The starting design is an antibody Fv modeled against small ribosomal subunit protein eS6 from Thermoplasma volcanium. Its heavy-chain CDRs gather around a target loop, the heavy framework leans on a neighboring patch, and the light chain lies mainly across the target's strands. All structures and binding effects described here are computed estimates, and none has been tested experimentally.

Target sequence: MANSLAIIADPKTGKTYKREIPSERMSSLIGRKIGEEVDGVFFDLVGYKMKITGGSSVDGFAMRPDLQTQGKKQILVKYTSGYRGKNGIRKRITARGSIIGSDITQINLKITQYGPTPIEEKKDDQQA

Starting design: VH: QITLKESGPTLVKPTQTLTLTCTVSGFSVTDYGVHWIRQPPGKALEWLGVISRDGNESYNAAFMSRLTITKDNSKNQVVLTMNNMDPVDTATYYCARMGFAQNSFLYWGQGTLVTVSS VL: DIQMTQSPSSLSASVGDRVTITCKASQDIYNALAWYQQKPGKAPKLLIYDATLRATGVPDRFSGSGYGTDFTFTISSLQPEDIATYFCQQYDYEQKTFGQGTKLEIK

Predicted structure:
């Protein structure tokens, strides 16, 4: 099973850093949610602090900050006045909640406190 | 080698229902979701929807009243059904898959042009 | 929906030039942005994901940066084979949206 990824964004420089999350460490992230702080020591980034901003499942469902669930949930969506749509009709769609579960393969974070050592850039990666 | 291939009619009359099949190879639709994306000639790409590995769907709100995405796990196929076609729906239709730990479309089918005209 | 606005809509440059394309999101998408290259009659090819990371096999001359709403895509030294249309795409929400594209031509 491939490791999940942490994508760490630096809002000041606009740079992004990738870190793999070993499965044994992933278990400590399950149950955390968008908005929670993670100590940079988790990623061997001593002195850094960062905040969970999002994530996505293997299917490409992005975590919604406004849905307080772990995993996917069906929600009813009223049809908008889109092209040739019928007024007032509702349809169930699947959305992904804000709480990290085992289905999350990418966790997005932003740096909120900087440590003494600059973050080393990674070489180009290869993804399945 | 991961591949996706769209098949189905290339000409559809207005009001008819379009059915396209995406046949995938190199991965199982039980392990990854498959997305549908279209591109009208000379225009931007439009995301249509996704069916997840466990069979759950999400759709673009602008199209959801006319779209259904289904799949057949044993055939490794995903099917797009779009009702009430109109000439403005003329586009190249793609199926696509994301990379494992990246939320962007790494694998695309070659696309199939669907023309809607009388 | 999150709208993506690209600038410029078309661009003409010489081989060896540095080319810059921008993409602006209508709301904060953090770093959830991809850049694609599309040649006529072909499916898009992923170049950059998560604003800055190059996809497998993508040459070093392609780069991206940005966070929040403003994103930049750069070709450091334009090559003849880089003639294409370039698109950004956001994926912060379940609704994926694409920029309108930038058509790049070589003088």

Numbering is sequential along each chain rather than by an antibody scheme. Binder residues are marked heavy or light, and all others belong to the target. The central loop runs from Val58 through Phe61, the framework patch includes Tyr79, Arg84 and Lys91, and the strands present Ile7, Ala9 and Thr16. Each variant is built on and compared with the incumbent, the best design so far.

The variant with heavy A101S and light E94W is predicted to lose binding strength against the incumbent. Heavy Ser101 rests on Leu5 as the alanine does, while light Trp94 trades a salt bridge with Arg64 for packing against Arg64 and Ile93. Either a hydroxyl beside leucine or the bulk of the indole could be responsible.

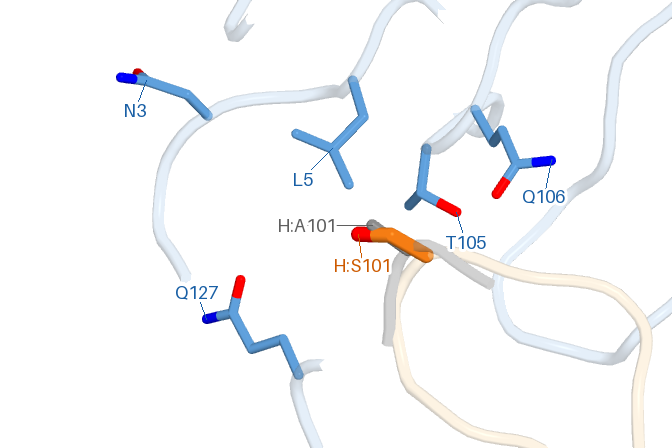
Heavy A101S near Leu5, Thr105 and Gln106, with the old side chain in gray, the new one in orange and target residues in blue. These views use one predicted model apiece and draw its polar contacts as dashes; the description keeps to bonds found in a majority of the models.

For the variant with light E94S and light K96L, predicted affinity declines sharply. In the incumbent, light Glu94 pairs with Arg64 and light Lys96 donates a hydrogen bond to the Gly60 backbone. Serine lacks the charge and leucine the donor, but the variant cannot be placed reliably on the target, so its contacts are unknown.

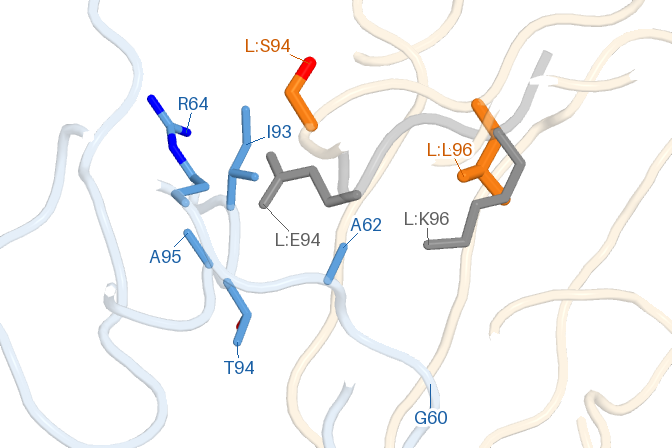
Light E94S and light K96L near Gly60, Ala62 and Arg64.

With light E94S alone, the modeled binder performs on a par with the incumbent, which stays. The Arg64 salt bridge disappears and the serine finds no lasting partner. The bridge thus appears dispensable, which points to light K96L, alone or in combination, as the source of the preceding loss.

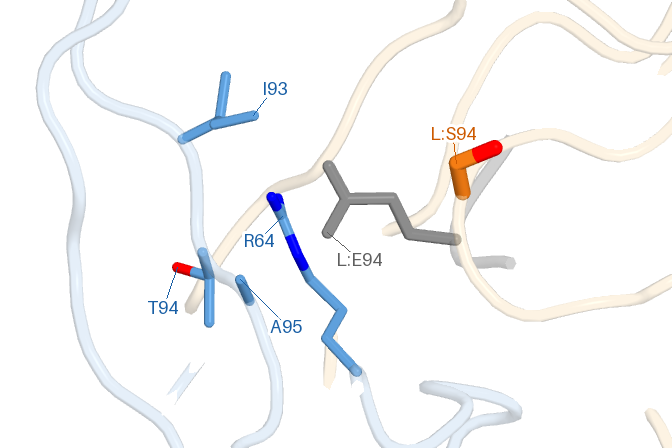
Light E94S near Arg64, Ile93 and Thr94.

Heavy Q102S would seem to leave predicted affinity where it was. Glutamine and serine both merely graze Gln106, suggesting that the longer amide side chain contributes little at this CDR-H3 position.

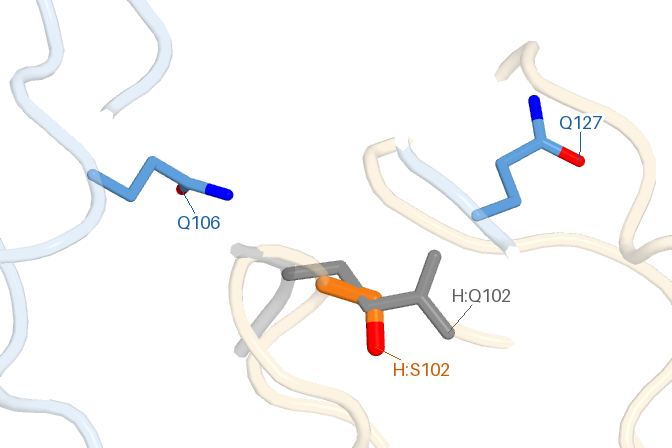
Heavy Q102S near Gln106 and Gln127.

Carrying heavy E57W, the binder forms an interaction expected to match the incumbent's. This CDR-H2 position holds Thr94 through its main chain, and tryptophan preserves that arrangement. It adds a hydrogen bond to the Arg92 backbone, but heavy Tyr59 loses its packing on Lys91, and no net benefit emerges.

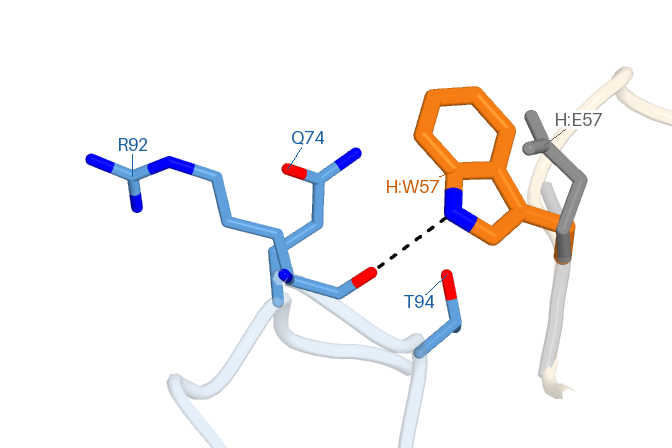
Heavy E57W near Gln74, Arg92 and Thr94.

When heavy E57T is modeled, the complex is probably destabilized. Backbone-to-backbone pairing with Thr94 survives, but the further main-chain bond to that residue, present with both glutamate and tryptophan, is gone. Heavy Met64 also loses packing against Tyr79 and Lys91. A beta-branched side chain may shift this segment unfavorably.

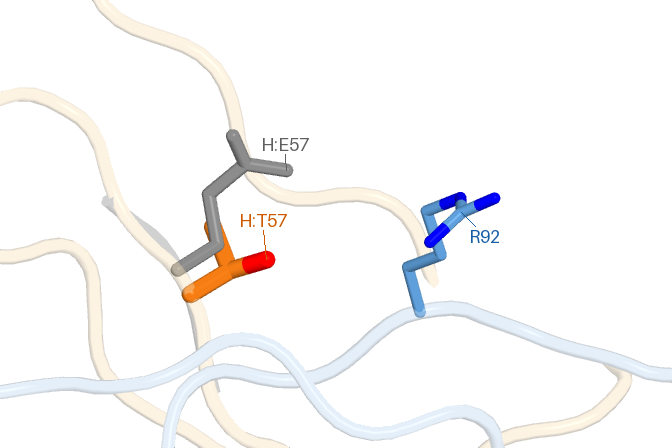
Heavy E57T near Arg92.

The interaction made by the heavy F100Y variant keeps the incumbent's predicted strength. The ring still lies against Ala2, Val58 and Thr105, and its new hydroxyl bonds to the backbone of Ala2 and Asn3. These bonds may only repay the cost of taking the hydroxyl out of water, and phenylalanine is retained.

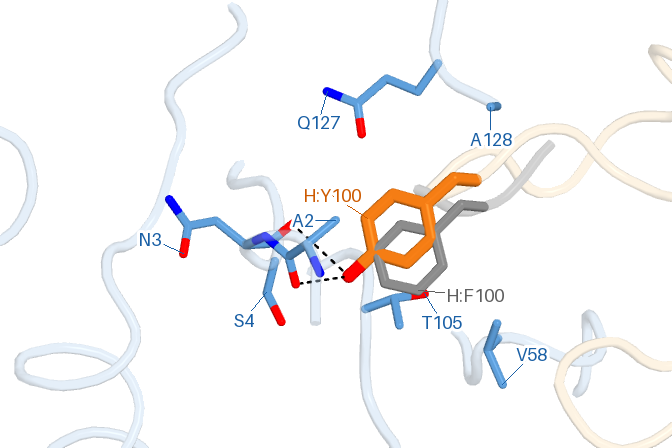
Heavy F100Y near Ala2, Asn3, Val58 and Thr105.

For the variant with heavy F100T and light N31F, computed affinity falls steeply. No dependable binding arrangement emerges, so only the old contacts offer clues. Threonine removes the ring that covers Ala2, Val58 and Thr105, while phenylalanine may crowd the strand at Ala9, where light Asn31 sits. Their effects cannot be separated.

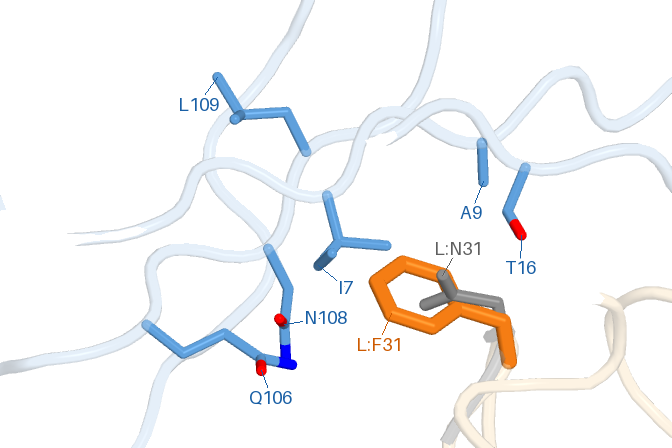
Light N31F near Ile7, Ala9, Thr16 and Asn108.

Against the target, the light T52S form is predicted to perform better than the incumbent and replaces it. Threonine at this CDR-L2 position simply rests against Thr16, whereas serine hydrogen-bonds to its backbone. Light Asn31 also gains a bond to Thr16. Removing the methyl group plausibly lets the hydroxyl approach the strand more closely.

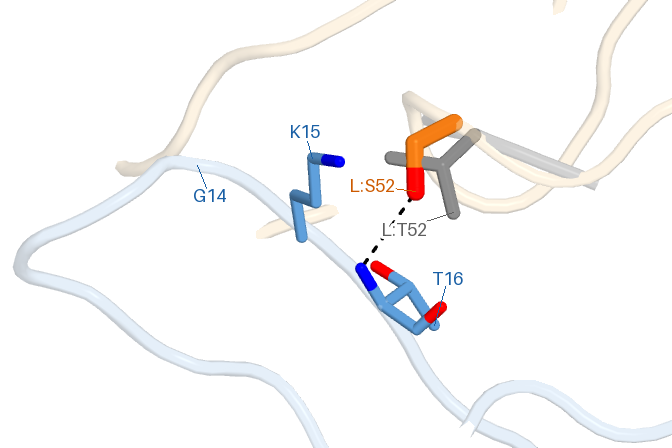
Light T52S near Gly14, Lys15 and Thr16.

Light Q27D appears to leave modeled affinity lower. Neither side chain makes a lasting target contact from this CDR-L1 position, yet the binder shifts, losing the heavy Gly33 bond to Asp59 and the heavy Val50 packing on Phe61. The local contacts do not explain the movement.

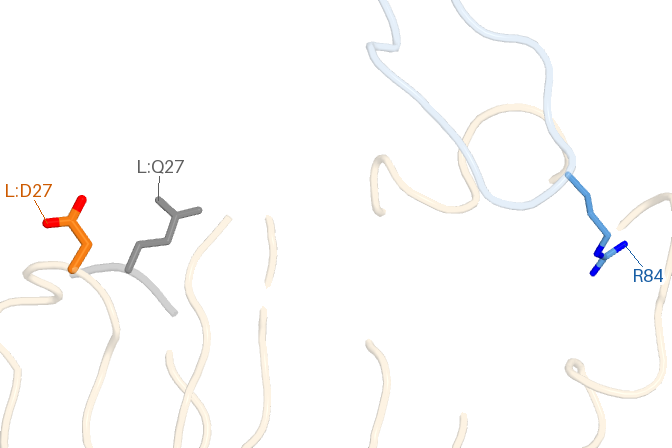
Light Q27D shown with Arg84.

Carrying heavy N56D and light Y30N, the binder forms a slightly stronger predicted interaction, and both edits are carried forward. Heavy Asp56 still meets Thr94, light Asn30 still meets Thr53, and heavy Ser52 gains a hydrogen bond to Lys72. A negative charge near that lysine may help, although neither edit is tested alone.

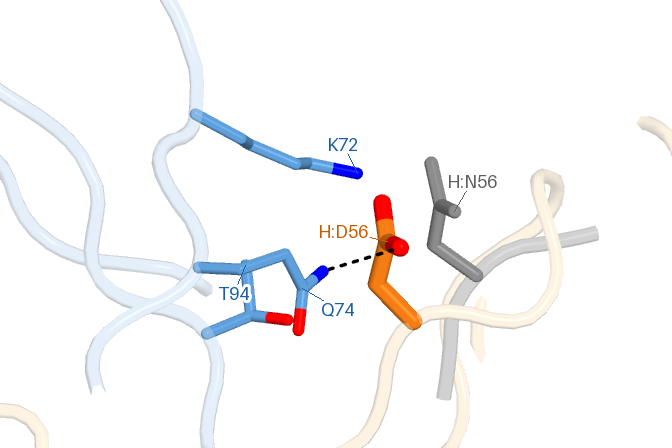
Heavy N56D near Lys72, Gln74 and Thr94.

When heavy Q102E and light N31A are modeled together, the complex is stabilized, and this variant becomes the incumbent. Heavy Glu102 bonds to Gln106 through its main chain, where glutamine only brushes it. Gln106 also gains bonds from the heavy Ala101 backbone and light Asp50. Light Ala31 gives up the asparagine's bond to Thr16 and most of its contact with Ala9. The smaller residue may let the loops settle around Gln106, but the credit belongs to the pair.

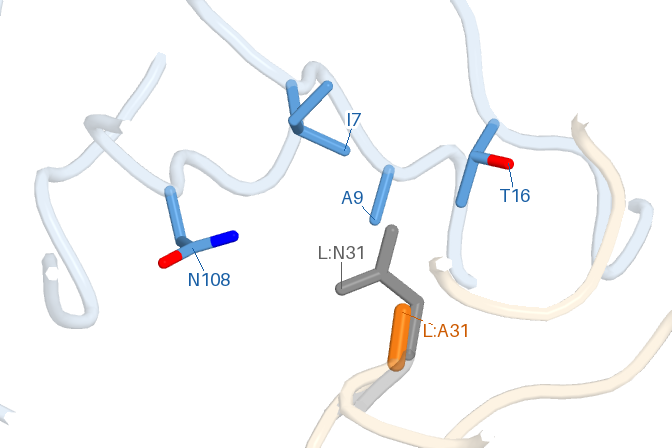
Light N31A near Ile7, Ala9 and Thr16.

The interaction made by the variant with light S52T and light L53K loses much of its predicted strength. Light Thr52 keeps a side-chain bond to Thr16 but lacks the serine's bonds involving either backbone. Light Lys53 lies against Thr16 as leucine does, adding a bond to its backbone and a salt bridge with Asp124, while heavy Ala101 loses contact with Leu5. The result agrees with the earlier preference for serine, although the lysine may share the blame despite its new contacts.

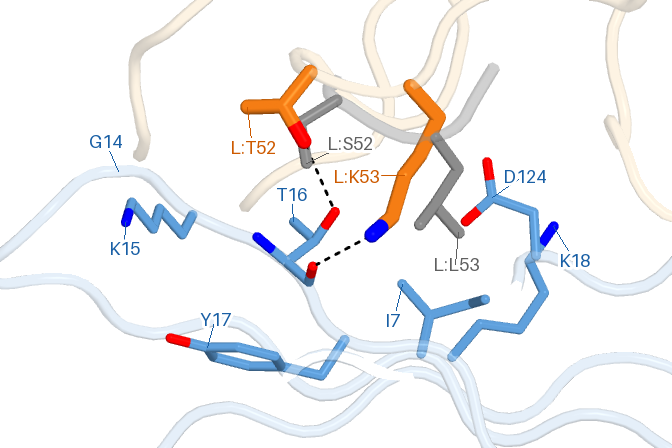
Light S52T and light L53K near Thr16, Lys18 and Asp124.

For the light Y91S variant, computed affinity improves, and the edit joins the incumbent. Both tyrosine and serine make only glancing contact with Ala62 from CDR-L3. Elsewhere, heavy Phe100 gains packing on Asn3 and the heavy Glu57 main chain gains a bond to Thr94. The benefit is presumably indirect, perhaps because a smaller side chain gives neighboring loops room to adjust.

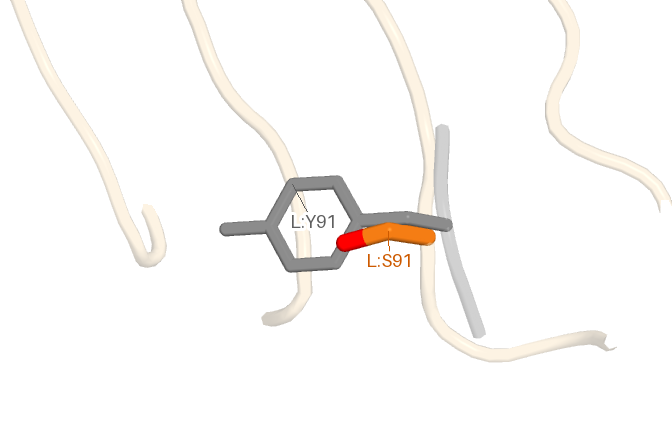
Light Y91S, with no target residue near enough to be drawn.

The form with heavy N103S and light E94V is expected to perform on a par with the incumbent, and neither edit is kept. Heavy Ser103 replaces packing on Ser56 with a hydrogen bond, and light Val94 exchanges the Arg64 salt bridge for nonpolar contact with Phe61. These may be even trades, or opposing effects that cancel.

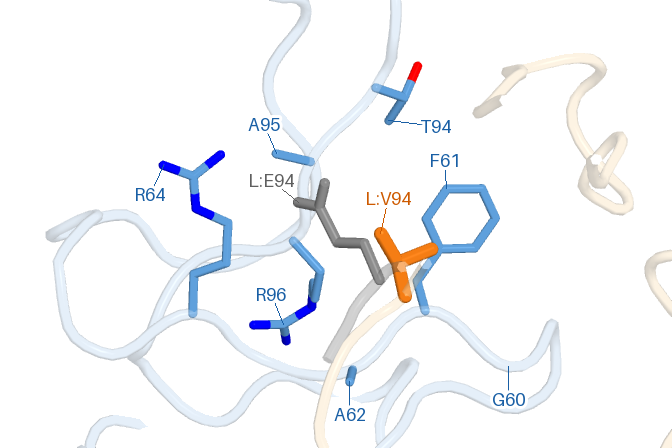
Light E94V near Phe61, Ala62 and Arg64.

Light A51Y would seem to leave predicted affinity lower. Alanine scarcely reaches Thr16, whereas tyrosine spreads over Gly14, Lys15 and Thr16 and bonds to the Lys15 backbone. However, light Ser52 loses its main-chain bond to Thr16, and light Tyr67 leaves Ala9. The ring may gain its own contacts by displacing more useful ones.

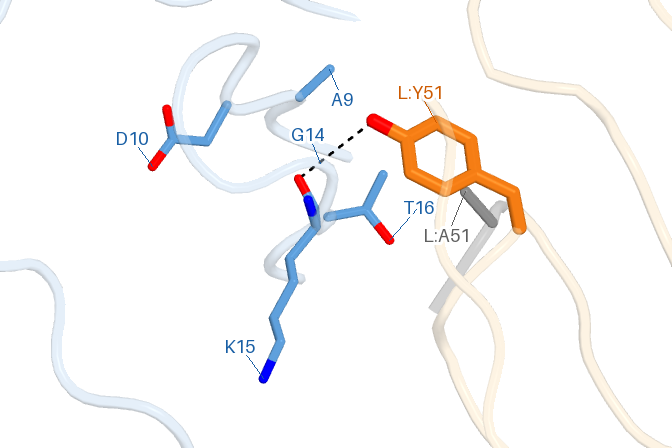
Light A51Y near Ala9, Gly14, Lys15 and Thr16.

Carrying heavy V50M, the binder forms a modeled interaction that matches the incumbent's, so valine stays. Methionine keeps the contact with Phe61 and extends to Asp59, but heavy Ser58 loses its packing on Phe61 and heavy Glu102 its bond to Gln106. The extra length seems to redistribute contacts without improving the fit.

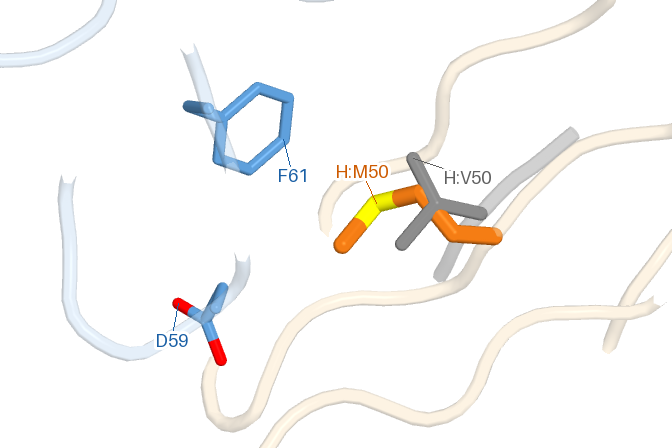
Heavy V50M near Asp59 and Phe61.

The best design overall combines heavy N56D and Q102E with light Y30N, N31A, T52S and Y91S. It is predicted to bind far better than the starting design, and its interface is modeled with confidence.

Final design: VH: QITLKESGPTLVKPTQTLTLTCTVSGFSVTDYGVHWIRQPPGKALEWLGVISRDGDESYNAAFMSRLTITKDNSKNQVVLTMNNMDPVDTATYYCARMGFAENSFLYWGQGTLVTVSS VL: DIQMTQSPSSLSASVGDRVTITCKASQDINAALAWYQQKPGKAPKLLIYDASLRATGVPDRFSGSGYGTDFTFTISSLQPEDIATYFCQQSDYEQKTFGQGTKLEIK

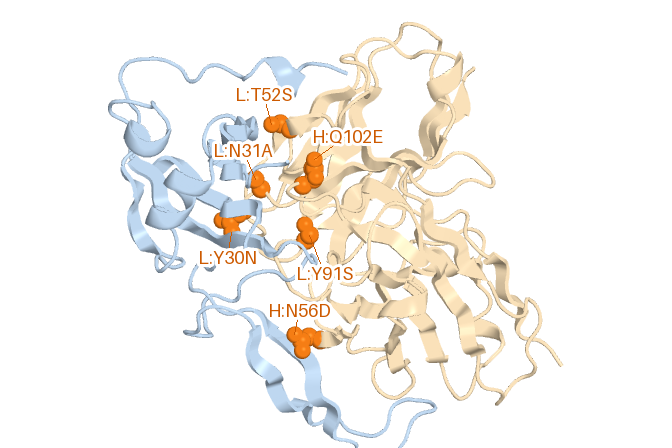
The whole final complex, with the target in pale blue, the binder in pale orange and side chains that differ from the start as orange spheres.

The predictions favor a binder that surrounds the Val58 to Phe61 loop with nonpolar packing and hydrogen bonds involving backbone atoms. Heavy Gly33, His35 and Arg53 hold Asp59, and light Lys96, which bonds to Gly60, appears worth preserving. Heavy position 100 accepts either phenylalanine or tyrosine against Val58 and Thr105, and heavy position 50 either valine or methionine against Phe61. The heavy framework contacts around Tyr79, Arg84 and Lys91 persist, although no edit tests them directly.

Along the strands, the models favor close approach: serine at light 52 beside Thr16, alanine at light 51, and alanine at light 31 together with glutamate at heavy 102, whose backbone meets Gln106. Serine is also preferred to tyrosine at light 91, just back from the interface. Heavy position 57 should keep its main-chain bonds to Thr94, as glutamate and tryptophan do, and heavy Asp56 with light Asn30 offers a small gain. The salt bridge from light 94 to Arg64 appears optional.

The predictions disfavor a bulky ring at light 51, threonine at light 52 and probably at heavy 57, and aspartate at light 27. Paired edits also argue for caution in removing the heavy 100 ring or light Lys96, placing large aromatics at light 31 or 94, or introducing heavy Ser101 or light Lys53. On this target, a larger side chain that adds contacts of its own does not by itself improve predicted binding, and the clearest gains accompany smaller ones.